Side-chain replacements in a minibinder against XisI

The binding site on XisI, a protein from Cyanophyceae, is largely nonpolar. Its helices expose leucine and methionine side chains, with charged residues and a stretch of polar loop among them. A binder has to cover the greasy surface closely without burying polar groups that have no partner. The binder here is a helical miniprotein of 74 residues.

Target sequence: MDELEQYRTIIKTLLSEFTTRQYANPDILELQNKTVFDTTQDHYVVMSDGWKKNGSRMHGCLMDIQIINGKVWIQLDGTEYGIALDLMEAGIPMLLIKNNLAILLSQFPIT

Starting binder sequence: LNVTKQQAIDASALSKMVDKKVLQNPEYGRQLVANKGSADGFVKVLKEILKDEPDLAALVDKEMAEIMIEFLFN

Structure prediction before any mutation:
Amino acid sequence: MDELEQYRTIIKTLLSEFTTRQYANPDILELQNKTVFDTTQDHYVVMSDGWKKNGSRMHGCLMDIQIINGKVWIQLDGTEYGIALDLMEAGIPMLLIKNNLAILLSQFPIT
Amino acid sequence: LNVTKQQAIDASALSKMVDKKVLQNPEYGRQLVANKGSADGFVKVLKEILKDEPDLAALVDKEMAEIMIEFLFN
């Protein structure tokens, strides 16, 4: 089995779990999470929609994961616990996972 | 490089706080990049960044710095 294909399957499986009610936010009424997966570009997104009691809309990206040059980039992680640990437990090596700090530091000049 | 589950948890917690500190003071980001070739130097920079976070600073040693260097830059 292709290891990259295995990682794609892990990412899709884990992100699909956000569409179930076990990941509902108790502060958001009528929460709906929907996945958008593009395996051709290796771009995996969870969009989140809901309403607060005061009528305010909650709409945004909950998760944005991309595979770039064989590494798994967590472009956005809207969870408090962090999905990196779930990815590792599912079989993606930690050293292949790039988080927000890795992204931020890549923008600084090399000295 | 084998990373234990506890080391992964600790590296994640350190990364979250360091991210916040670098966003508030970009000089910290330049210092981390400048020291990516030296675990001892990286430890010193991390401890300065986390000087007001003693519980997180206590997680920083040479081995954790080596893990973070590999994780962040490779």

All structures and effects described here come from computational prediction, and none has been confirmed by experiment.

In the starting model, the binder's first helix runs past target residues E89, L85, M88, L101 and L104, and its second helix meets L105 and F108. The binder's N-terminal loop and fifth helix gather around target M94 and L95. Each mutant is made from the running best and compared with it, beginning with this design.

P26S, in the binder's second helix, is predicted to be neutral. Proline rests against target F108, and serine does the same, which suggests that this contact does not depend on the proline ring. The starting design remains the running best.

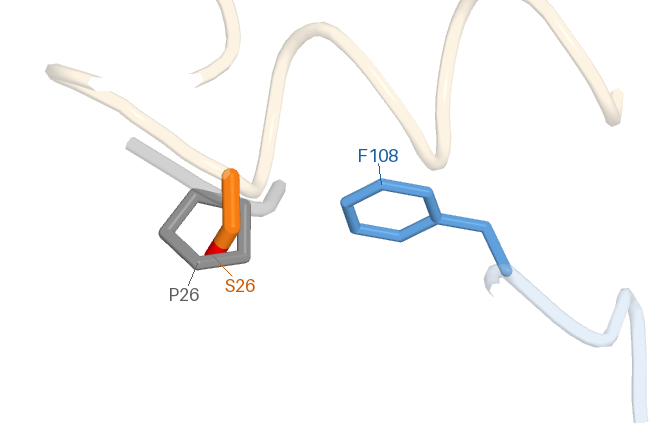
P26S beside target F108, with the old side chain in gray, the new one in orange and the target in blue. The close-ups each come from a single predicted structure, whose polar contacts are dashed; the description keeps to bonds found in a majority of the models.

E70R, in the fifth helix, is also neutral in the prediction and is not kept. Glutamate lies against target L95, whereas arginine only grazes it. The position appears to tolerate both a reversed charge and a looser contact.

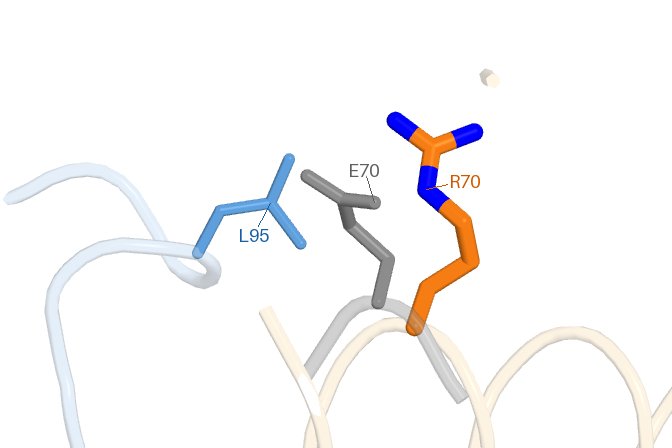
E70R and target L95.

D19H is predicted to be beneficial. The aspartate in the first helix touches target L101, while histidine extends the contact to N100 and L104, although binder L72 loses touch with target L105. A mostly uncharged ring probably suits these leucines better than a carboxylate, which is costly to remove from water. This mutant becomes the running best.

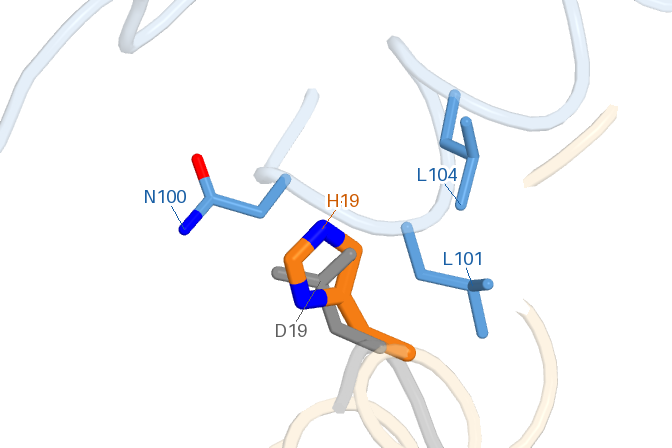
D19H with target N100, L101 and L104.

For K36L, in a binder loop, the predicted effect is deleterious, and lysine stays. Lysine scarcely reaches target I110, and leucine settles against it. The added nonpolar contact does not explain the decline.

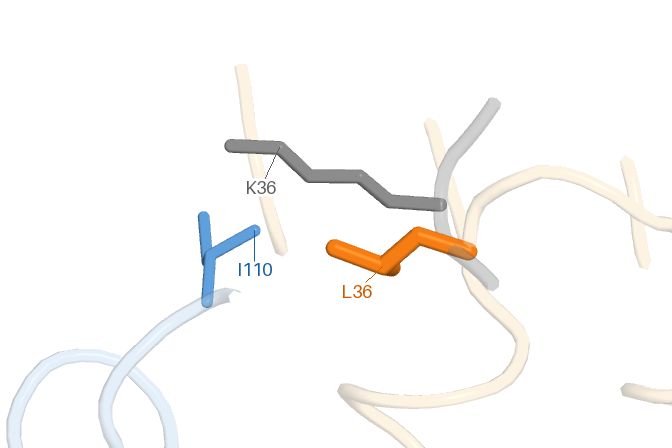
K36L near target I110.

I67F is predicted to be deleterious as well. Both side chains meet target M94 from the fifth helix, and elsewhere binder S15 gains a hydrogen bond to target N99. The contacts show no clear cause, though a rigid ring may fit here less comfortably than isoleucine, which is retained.

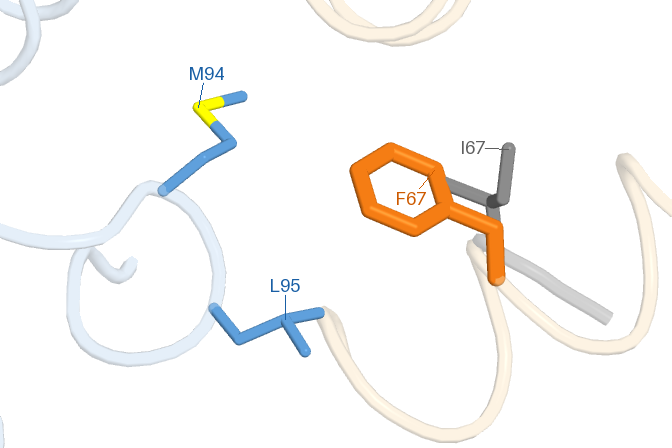
I67F alongside target M94 and L95.

The first-helix replacement S15N has a deleterious predicted effect and is dropped. Asparagine keeps serine's contact with target L101, but other parts of the interface rearrange. Binder L72 regains target L105, and binder N74 adds a backbone hydrogen bond with target K98. Meanwhile, binder A8, I67 and F71 lose target M88, M94 and N99, respectively. The larger side chain may change how the whole binder sits.

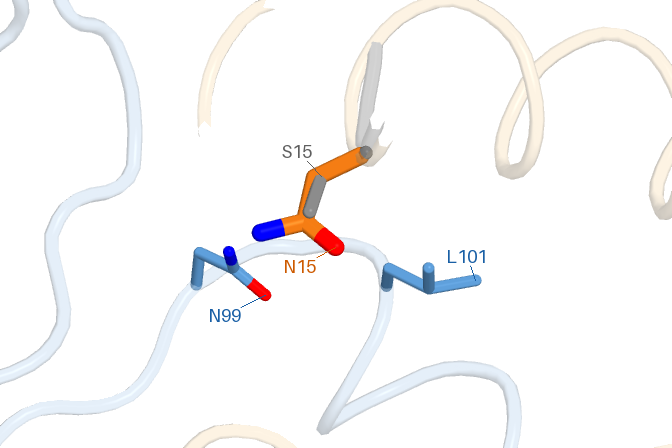
S15N with target N99 and L101, the old binder superimposed on the new pose.

F71N, in the fifth helix, is predicted to be beneficial. Phenylalanine leans on target M94 and N99 and makes a backbone hydrogen bond with K98. Asparagine preserves the M94 contact and the K98 bond, and adds hydrogen bonds to the target backbone at M94 and I97. Pairing these main-chain groups with a small amide plausibly outweighs the loss of the ring and of a contact between binder I9 and target L85. The running best now carries D19H+F71N.

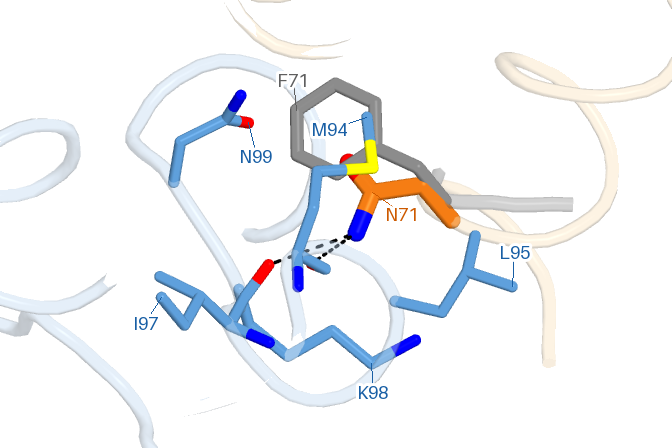
F71N among target M94, L95, I97, K98 and N99.

With H19L, the prediction is neutral. Leucine covers target N100, L101 and L104 as histidine does, while binder I9 returns to target L85 and binder S15 hydrogen-bonds to target N99. Histidine's advantage over aspartate may therefore come from covering this patch without a negative charge, which leucine also does. H19 stays in the running best.

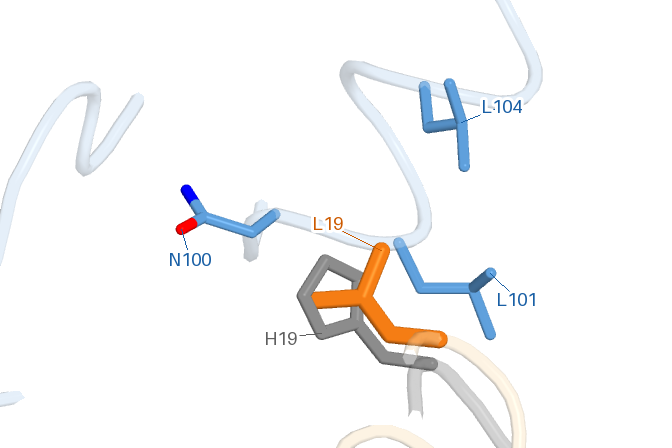
H19L with target N100, L101 and L104.

R30M, in the second helix, is predicted to be deleterious and is set aside. Arginine and methionine both lie against target F108. A guanidinium group can interact favorably with an aromatic ring, so its removal may matter, but the contacts alone do not establish this.

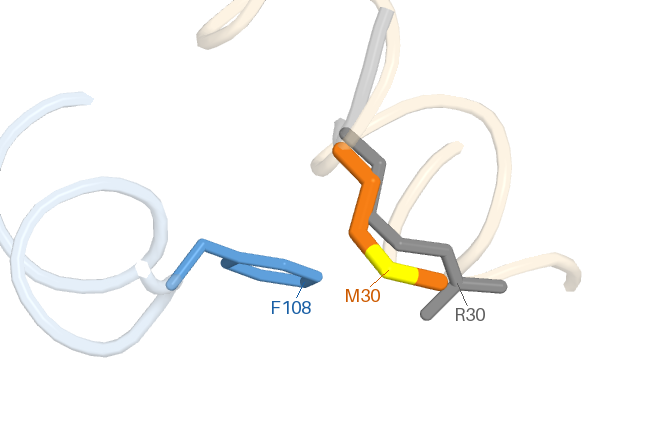
R30M beside target F108.

K5Y comes out neutral in the model. Near the start of the first helix, lysine forms a salt bridge with target E89, whereas tyrosine lies along the same glutamate and hydrogen-bonds to it. The exchange seems about even, and the running best keeps lysine.

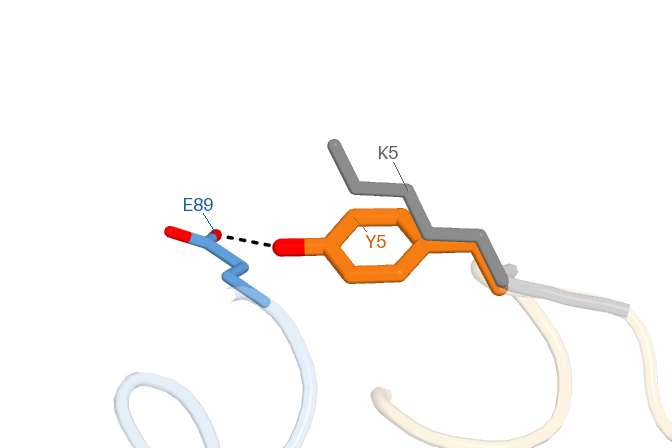
K5Y and target E89.

The predicted effect of R30Y is deleterious. Tyrosine maintains the contact with target F108 and also reaches P109. Since neither methionine nor tyrosine matches arginine, its charge or polar tip may count for more here than additional nonpolar surface. R30 is retained.

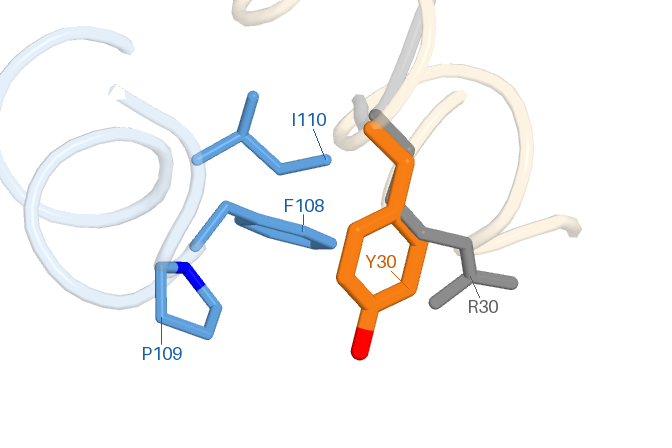
R30Y with target F108, P109 and I110.

A8L is predicted to be strongly deleterious and is not carried forward. Alanine in the first helix sits against target M88 and M94, while leucine meets L85 and M88. Binder K5 picks up target L85 and binder E70 picks up target M94, but binder L1 and V3 come away from target L95, and binder I67 from target M94. There is probably room for little more than a methyl group, so extra bulk displaces the neighboring contacts.

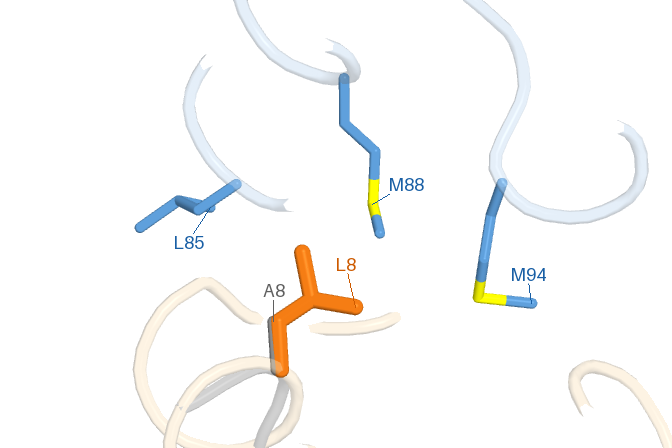
A8L with target L85, M88 and M94, the old binder superimposed on the new pose.

E70M is deleterious according to the prediction, so glutamate stays. Methionine touches target L95 as glutamate does, and binder I9 regains target L85, neither of which accounts for the result. Because arginine is tolerated here, the position may prefer a charged, well-solvated side chain of either sign.

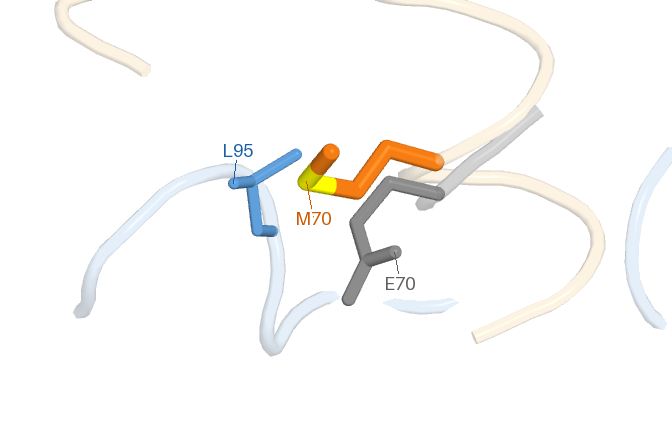
E70M next to target L95.

H19Y is predicted to be deleterious, leaving histidine in place. Tyrosine meets the same target residues, N100, L101 and L104, so the contacts do not separate the two. With histidine and leucine performing alike, the longer phenol side chain may simply be too large.

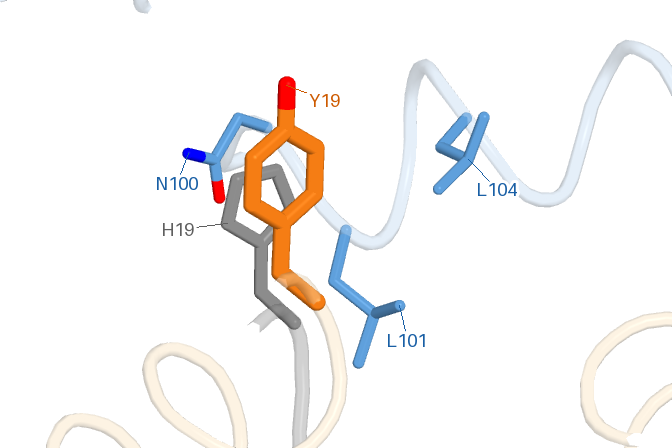
H19Y with target N100, L101 and L104.

At the binder's N terminus, L1W has a strongly deleterious predicted effect. Both leucine and tryptophan touch target L95, and binder I9 recovers target L85. These contacts leave so large a drop unexplained, although the broad indole may be hard to accommodate. The running best keeps L1.

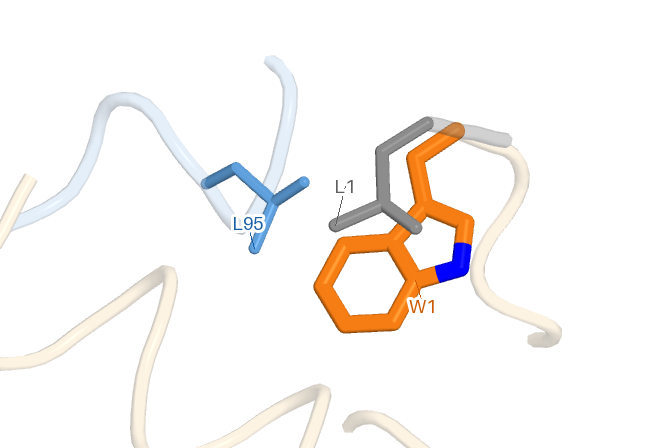
L1W beside target L95.

L23D is likewise predicted to be strongly deleterious and is discarded. Leucine, late in the first helix, rests on target L104, which aspartate hardly reaches. The likely cost is the loss of a hydrophobic contact together with the arrival of a charge beside nonpolar surface.

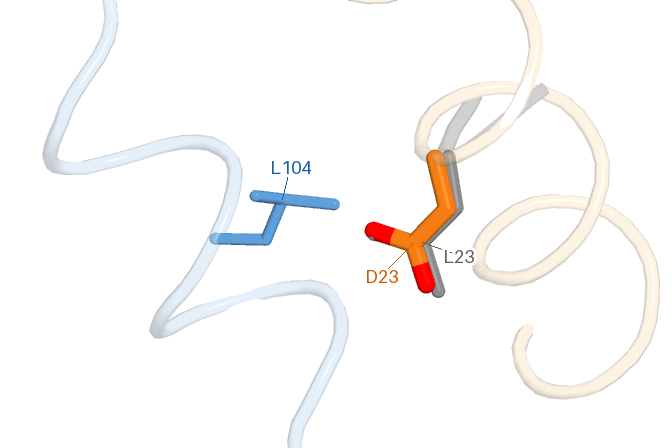
L23D and target L104.

For V3L, in the N-terminal loop, the prediction is strongly deleterious. Valine contacts target L95 in the running best. Leucine meets target M94 instead, and binder A8 loses its own contact with that methionine. Even one added carbon and a shifted branch point seem enough to upset this cluster, and valine stays.

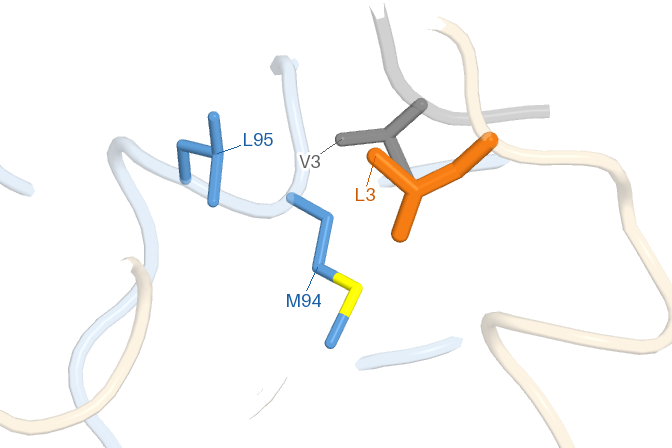
V3L with target M94 and L95.

S12L, in the first helix, is predicted to be beneficial. Serine only brushes target L85, whereas leucine spreads across A84, L85 and M88. It probably fills a gap over a nonpolar helix face that the small hydroxyl side chain leaves uncovered. The replacement joins the running best.

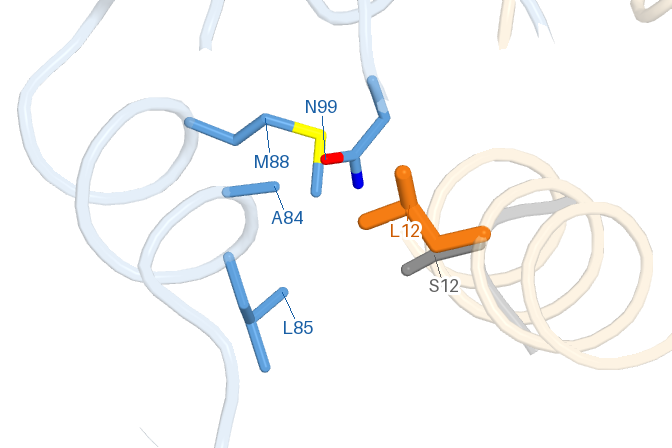
S12L with target A84, L85, M88 and N99.

The best design overall carries S12L+D19H+F71N. Together the replacements are predicted to be strongly beneficial relative to the start, and the interface is modelled with confidence.

Final binder sequence: LNVTKQQAIDALALSKMVHKKVLQNPEYGRQLVANKGSADGFVKVLKEILKDEPDLAALVDKEMAEIMIENLFN

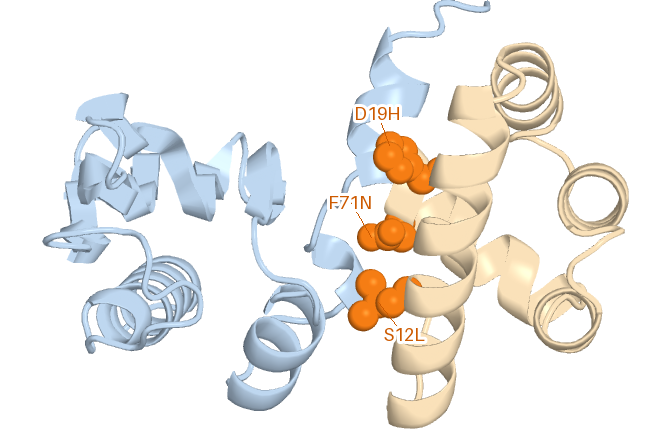
The whole final complex, with the target in pale blue, the binder in pale orange and the side chains that differ from the start as orange spheres.

The predictions favor a binder whose first helix covers the target's nonpolar surface with side chains of closely matched size. That means leucine at binder position 12 over target A84, L85 and M88, histidine or leucine at 19 over target N100, L101 and L104, and leucine at 23 against target L104. Binder positions 8 and 15 do better staying small, as alanine and serine. Around target M94 and L95, the models prefer the aliphatic binder residues L1, V3 and I67 to the larger ones tried.

Polar side chains are favored at particular places: asparagine at binder position 71 to pair with the target backbone at M94 and I97, arginine at 30 beside target F108, and a charged residue at 70. Lysine or tyrosine at binder position 5 can partner target E89, and position 26 accepts proline or serine. The predictions argue against aspartate facing the target's leucines, added bulk at binder positions 1, 3, 8, 15 and 67, tyrosine at 19, and trading the charges at 30, 36 and 70 for more hydrophobic side chains.